# Side-chain chemistry at an antibody interface with 5-hydroxyisourate hydrolase

The target is bacterial 5-hydroxyisourate hydrolase: MKKFFAFVLVLFFSAAISAQKKELYQLSSHILDITTGKPAPDVVIRLEQLSENNTWSLVSRKTTDANGRVGDFLPYGEIRHQGTYKLVFETAPYFKRQQRDSFYPWIEVVFAISDNQHYHVPITVSPFGYATYKGN

The starting antibody Fv, with heavy (HC) and light (LC) chains each numbered sequentially: VH: QVQLVQSGAEVKKPGASVKVSCKASGYSFTSDGYHWVRQAPGQGLEWMGRIYVDEDSTKYAPRLQDRVTMTRDTSTSTVYMELSSLRSEDTAVYYCARTNLLGILAYWGQGTTVTVSS VL: DVVMTQSPLSLPVTLGQPASISCKSSQSLLNEDGFTYLHWFQQRPGQSPRRLIYKASNRFSGVPDRFSGSGSGTDFTLKISRVEAEDVGVYYCMQLLKVPYTFGQGTRLEIK

Backbone model:
Amino acid sequence: MKKFFAFVLVLFFSAAISAQKKELYQLSSHILDITTGKPAPDVVIRLEQLSENNTWSLVSRKTTDANGRVGDFLPYGEIRHQGTYKLVFETAPYFKRQQRDSFYPWIEVVFAISDNQHYHVPITVSPFGYATYKGN
Amino acid sequence: QVQLVQSGAEVKKPGASVKVSCKASGYSFTSDGYHWVRQAPGQGLEWMGRIYVDEDSTKYAPRLQDRVTMTRDTSTSTVYMELSSLRSEDTAVYYCARTNLLGILAYWGQGTTVTVSS
Amino acid sequence: DVVMTQSPLSLPVTLGQPASISCKSSQSLLNEDGFTYLHWFQQRPGQSPRRLIYKASNRFSGVPDRFSGSGSGTDFTLKISRVEAEDVGVYYCMQLLKVPYTFGQGTRLEIK
């Protein structure tokens, strides 16, 4: 009884934390290392925005947590964040720490934010391949 | 090309109201913010408020909040600013301005002169 | 309210010489998204304001490269490397971070 009730509370609390971040931040990302089946922690992700002059400007630079996530890009507020963006996943140092060679010096994913809804832009990665998709 | 065309000049007496229109053309009317900015003769720029057309969401400068109303008509691609209980110090050129995709006031109307005199 | 303070308010300049305009905000204009929401506008005599510099240092398309913006936090500068006759007018800084949005008083640039 108590152990089952505590387990349900932990699941409920985890869902509430995730929902709270989506209310505060418009953009999140995640890195899954498909060769290990585990998230990729301590990976730098840069967010850049395309300017009017077709140049990229740094918006923010964050590092994935123990679960391979960044959940706090583009805080919601008065300012709207519509535009063309890219995420730059600095994956080479991650693979080097594991003494694995990778084909990619980094990985870039370009996407558009066109409304005030939440966006999730993750990757799955290996030393020689990656995939991305629009999540939620 | 984005164009913002405002209604013509107005002369009003103290205590009256004025409603200025701003018609957008050249691309989609929605998704960006429309701001109103006024400039008294020989003075600087004063932000009055803004409307997001897609949500019909407004915010006004606190000093004008009790007298200003901003509305839109999506069928005519037009935003409106109405200022009530006019005073002589409301004599100004009234500009509408639209944000671009970066959220900056990139497009400005030609201005509408409102003169408040007895 | 965020108070925006420009100096000088009047700036006579000889043609071909540089010009520099200061803008100070009463609060930091750096947002959590990593951008600084300070913008510059130019108003030529008898005309509507027009876009010049956005997010402290970025020129809008079509703005000559003799215009540059710099600064961070609360202290900002607009520079014109070589003033031309068409640059006559009033220059405004604006913060677009916190409602109510506010402008500096304006700096009148004149050719002497």

Everything said here about structures and binding comes from computational prediction rather than measurement.

## Aromatic side chains on both chains

Step 1, HC S31L + HC Y52I + LC F35M, ranks far lower than the starting design, which remains the current lead. In the lead, HC Tyr52 in CDR-H2 hydrogen-bonds to the backbone of target Glu78 and lies against Arg80. LC Phe35 in CDR-L1 covers target Gln49 and Val59, while HC Ser31 only grazes the surface. The variant cannot be placed reliably on the target. Losing two rings is a plausible cause, though no substitution can be singled out.

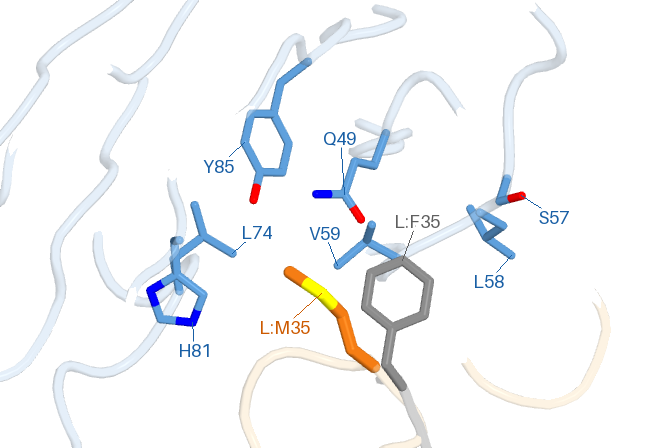
LC F35M near target Gln49, Val59 and His81, with the old side chain gray, the new one orange and target residues blue. In every panel, a dashed line is a polar contact in that particular model; the description keeps to bonds found in a majority of the models.

Step 2, LC Y37M + LC Y54R, is computed to be strongly unfavorable. LC Tyr37 normally rests on target Ile79, and the framework residue LC Tyr54 hydrogen-bonds to the backbone of target Glu52. No dependable complex emerges, perhaps because flexible methionine and arginine cannot reproduce the shapes of these rigid rings.

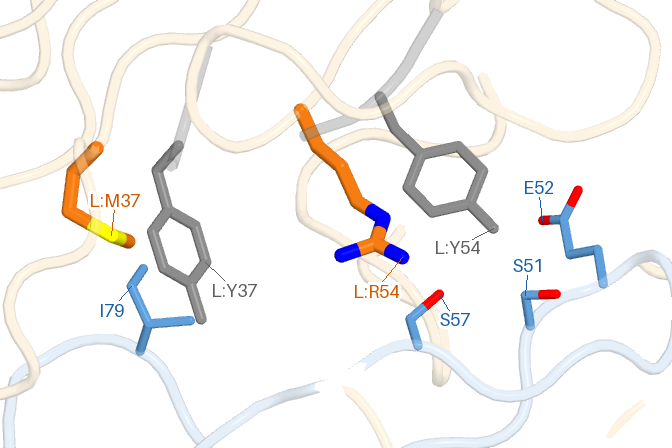
LC Y54R and LC Y37M with target Ser51, Glu52 and Ile79.

In step 3, HC Y52E + HC L102Y ranks far lower. The position of the Fv becomes uncertain. Glutamate removes the ring from target Arg80 and may repel target Glu78, while tyrosine may be too bulky where HC Leu102 of CDR-H3 meets target Gln49.

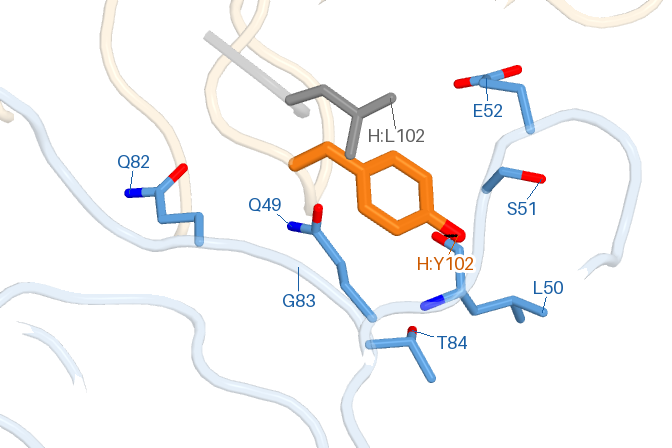
HC L102Y beside target Gln49, Glu52 and Gln82.

## Around CDR-L1 and CDR-H2

Step 4, LC N31Y + LC D33Y + LC S61N, ranks about level with the current lead and is not kept. LC Tyr33 exchanges aspartate's contacts with target Pro75 and His81 for packing against Val59 and Ser60. LC Tyr31 brushes the vacated patch, and LC Leu97 gains contact with target Ile79. LC Asn61 retains the hydrogen bond to target Glu52, which uses its backbone and so needs no particular side chain. These gains and losses may cancel.

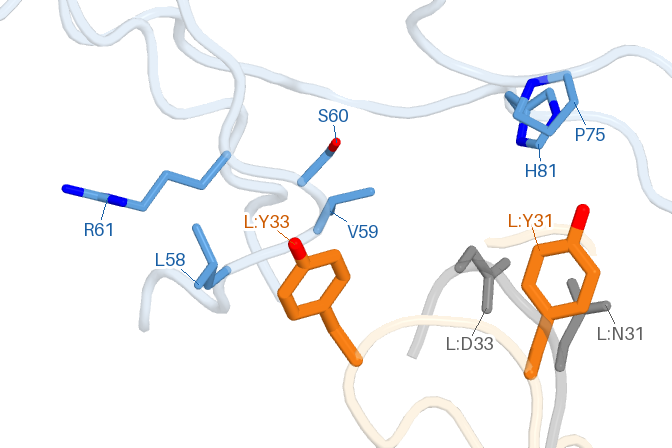
LC D33Y and LC N31Y near target Val59, Ser60, Pro75 and His81, with the old binder overlaid on the new pose.

HC K59H, step 5, is computed to be neutral, so the lead stands. Lysine's salt bridge to target Glu78 becomes a histidine hydrogen bond with some packing. A full charge seems dispensable here, possibly because HC Arg50 also pairs with that glutamate.

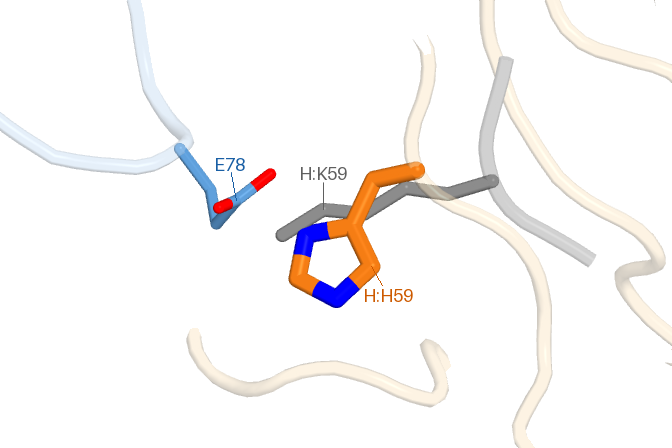
HC K59H beside target Glu78.

Step 6, HC D56G, leaves the ranking essentially unchanged and is set aside. Neither residue makes a lasting target contact from this CDR-H2 position. Elsewhere, HC Ser31 gains a hydrogen bond to target Gln82, and the HC Lys59 salt bridge disappears.

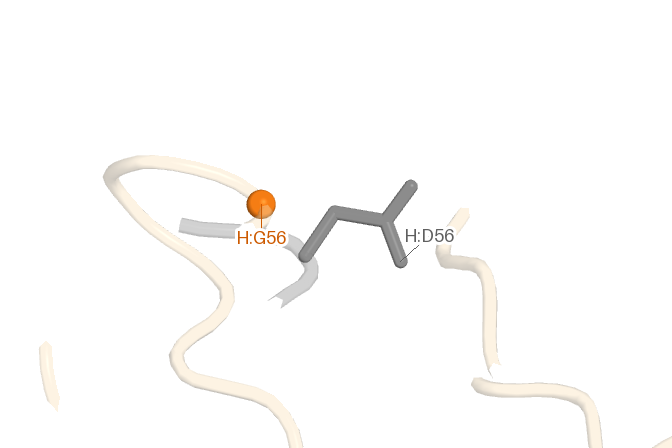
HC D56G, with no target residue close enough to draw.

With LC G34F, step 7 also ranks about the same and is not carried forward. Glycine skims target Val59, whereas phenylalanine lies against target Ser60. The HC Lys59 bridge is again lost, and the added bulk brings no net benefit.

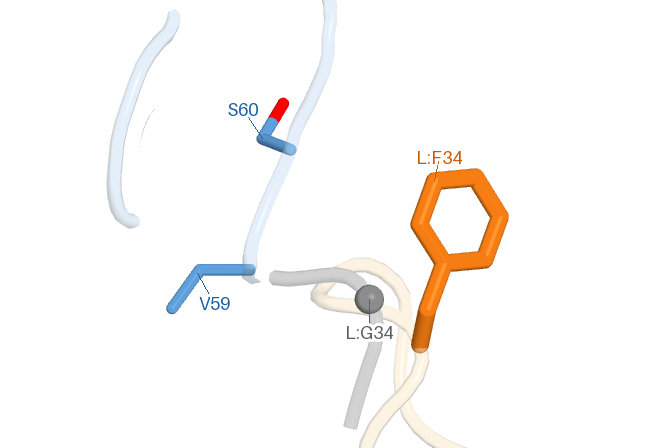
LC G34F next to target Val59 and Ser60.

## CDR-H3 and its surroundings

Step 8, HC L102V + LC Y37F, is computed to be strongly unfavorable. The original residues touch target Gln49 and Ile79, respectively, and the variant has no trustworthy docking arrangement. Both substitutions look conservative, yet shortening the leucine, removing the tyrosine hydroxyl, or the two together appears to unsettle the interface.

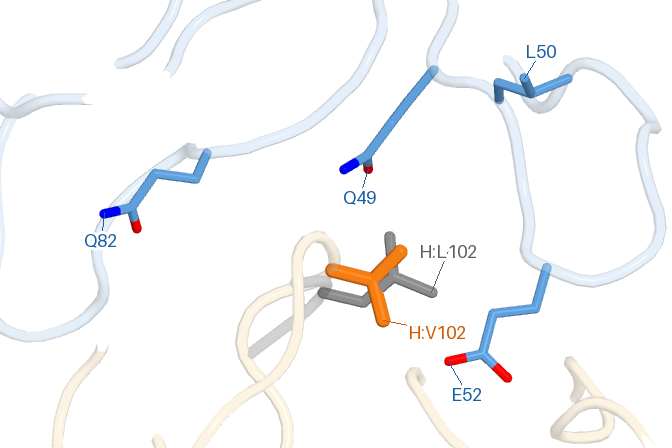
HC L102V among target Gln49, Leu50, Glu52 and Gln82.

Step 9, HC L101N + HC L102T + HC I104V, ranks higher and becomes the current lead. HC Asn101 settles against target Gln82 and Gly83, which leucine hardly reached. HC Thr102 contacts target Glu52 instead of Gln49, and HC position 104 has no stable contact before or after. Smaller polar side chains plausibly suit this polar patch, but the credit belongs to the set.

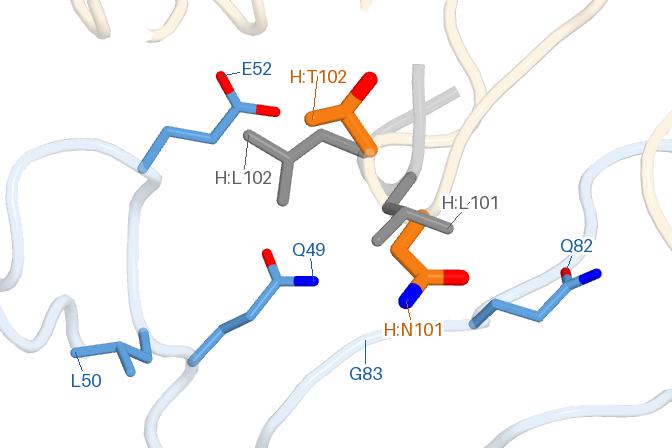
HC L101N and HC L102T with target Gln49, Glu52, Gln82 and Gly83.

## The target loop around Glu78

In step 10, HC Y52I + LC E32D ranks far lower than the current lead. Isoleucine lacks tyrosine's hydroxyl for the target Glu78 backbone and its flat face for Arg80, while aspartate shortens the side chain that meets target Pro75. The prediction settles on no clear binding mode. Every variant replacing HC Tyr52 fares badly, which suggests that it matters, although it is never changed alone.

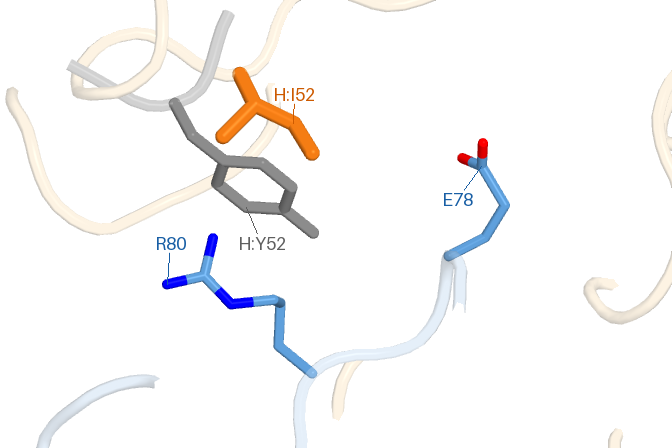
HC Y52I beside target Glu78 and Arg80.

Step 11, LC G34S + LC Y101H, is computed to be favorable and takes over as the lead. In CDR-L3, LC His101 keeps tyrosine's hydrogen bond and packing with target Glu78, while LC Ser34 lightly touches target Leu58 and Val59. LC Leu97 picks up target Ile79, but HC Ser31 loses a backbone hydrogen bond to target Arg80, and HC Asn101 leaves target Gln82. These exchanges do not clearly explain the gain.

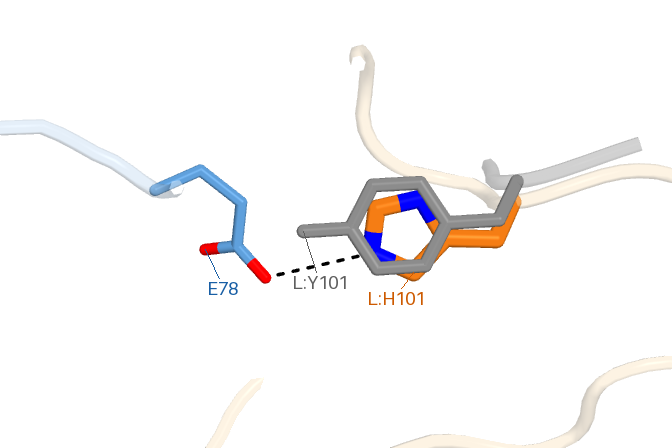
LC Y101H beside target Glu78.

## The target surface from Gln49 to Val59

LC Y54W, step 12, ranks lower and is dropped. Tyrosine lies against target Glu52 and hydrogen-bonds to its backbone, whereas tryptophan rests on target Ser51. HC Thr102 also loses target Glu52, and HC Lys59 loses its salt bridge. This single substitution suggests that the site prefers tyrosine's size and hydroxyl over a larger ring.

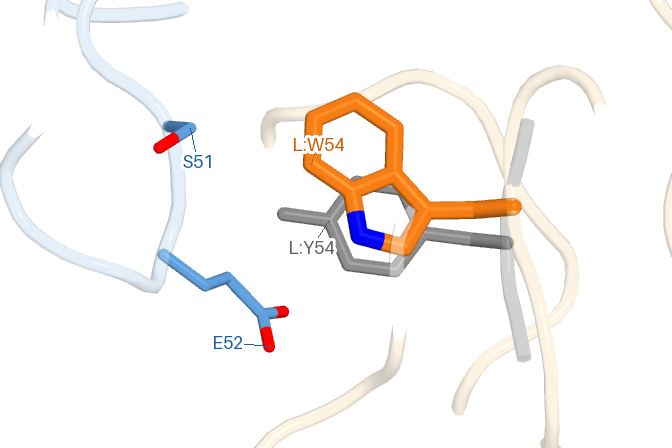
LC Y54W with target Ser51 and Glu52.

Step 13, LC K55N, ranks higher and is carried forward. Lysine in CDR-L2 hydrogen-bonds to target Gln49, but asparagine makes no persistent contact. HC Ser31 gains hydrogen bonds to target Arg80 and Gln82, and HC Asn101 returns to that glutamine. Meanwhile, hydrogen bonds from HC Glu55 to target Asn116 and from LC His101 to target Glu78 disappear, as does the LC Leu97 contact. The benefit may be indirect, through a small shift in how the Fv sits.

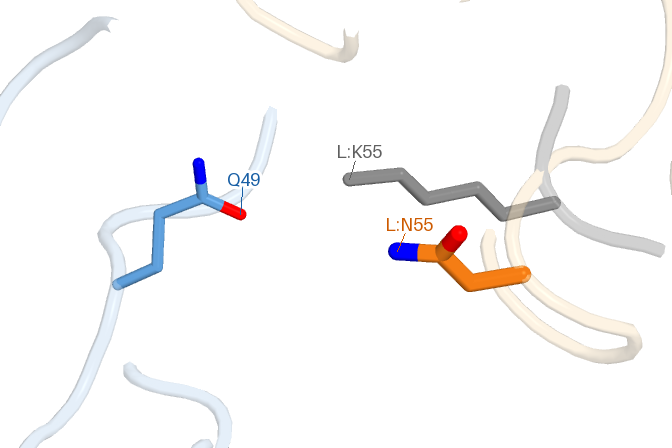
LC K55N near target Gln49.

Step 14, HC R50G + LC F35L + LC Y54I, is computed to be strongly unfavorable, leaving the lead in place. It removes the HC Arg50 salt bridge to target Glu78, the ring over target Gln49, Val59 and His81, and the hydroxyl bonded to the target Glu52 backbone. No reliable placement results, and any of these losses could be responsible.

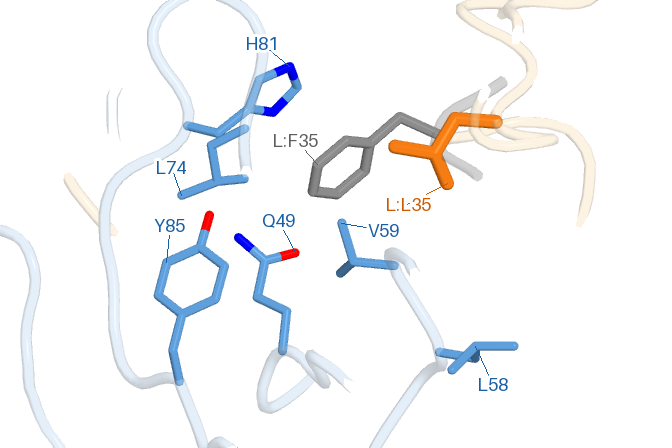
LC F35L near target Gln49, Val59 and His81, with the variant overlaid on the earlier design's pose.

In step 15, LC S34G + LC F60A ranks higher and becomes the current lead. Restoring glycine gives up the hydrogen bonds and packing that LC Ser34 by now makes with target Val59. LC Ala60 only grazes target Glu52 and Asn53, where phenylalanine pressed against the glutamate. HC Thr102 gains a hydrogen bond to target Glu52 and LC Asp33 gains one to target His81, while HC Ser31 and HC Asn101 lose contacts, including those with target Gln82. Trimming may let polar partners meet more comfortably, though the two effects cannot be separated.

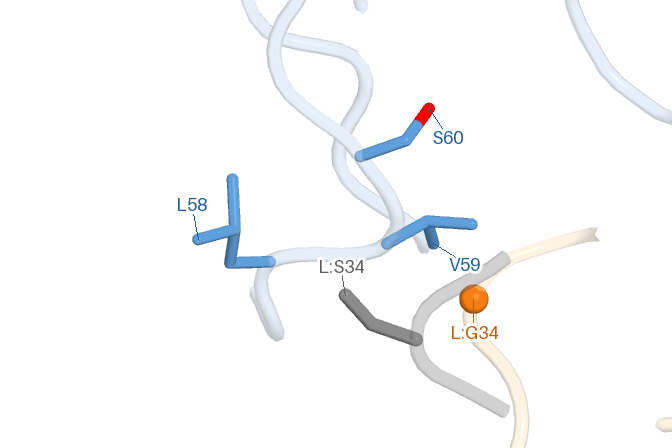
LC S34G with target Leu58, Val59 and Ser60.

## What the target asks of a binder

The best design overall ranks far higher than the start and has a confidently predicted interface. It carries HC L101N + HC L102T + HC I104V + LC K55N + LC F60A + LC Y101H: VH: QVQLVQSGAEVKKPGASVKVSCKASGYSFTSDGYHWVRQAPGQGLEWMGRIYVDEDSTKYAPRLQDRVTMTRDTSTSTVYMELSSLRSEDTAVYYCARTNNTGVLAYWGQGTTVTVSS VL: DVVMTQSPLSLPVTLGQPASISCKSSQSLLNEDGFTYLHWFQQRPGQSPRRLIYNASNRASGVPDRFSGSGSGTDFTLKISRVEAEDVGVYYCMQLLKVPHTFGQGTRLEIK

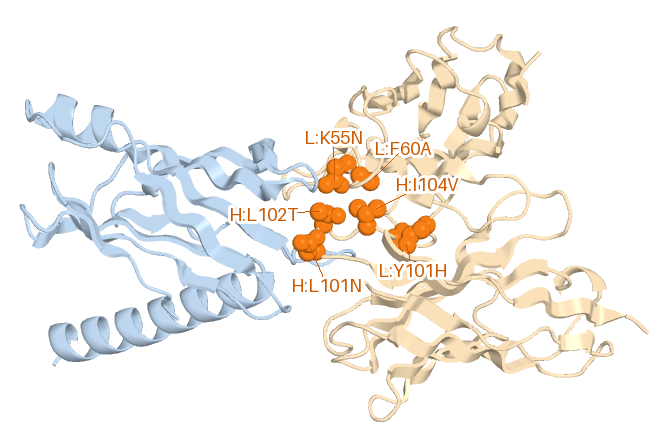
The final complex, with the target pale blue, the binder pale orange and side chains that differ from the start as orange spheres.

The predictions favor complementary charges along the target's Glu78 loop: HC Arg50 against Glu78, and HC Asp54 and HC Glu55 against Arg80, with HC Tyr52 touching both target residues. The charge at HC position 59 appears optional. They also favor keeping the rings of LC Phe35 over target Gln49, Val59 and His81, and of LC Tyr37 on target Ile79.

Around target Glu52, the preferred arrangement is largely polar, with hydrogen bonds from HC Asn100, HC Thr102, LC Tyr54 and the LC Ser61 backbone, plus a salt bridge from LC Arg51. Smaller side chains are favored at LC position 55 and, within combined substitutions, in CDR-H3 and at LC positions 60 and 101.

Extra aromatic bulk in CDR-L1 brings no computed advantage. The predictions argue against replacing LC Tyr54, even with tryptophan. They also discourage replacing HC Arg50, HC Tyr52, LC Phe35 or LC Tyr37, although that evidence comes only from combined substitutions.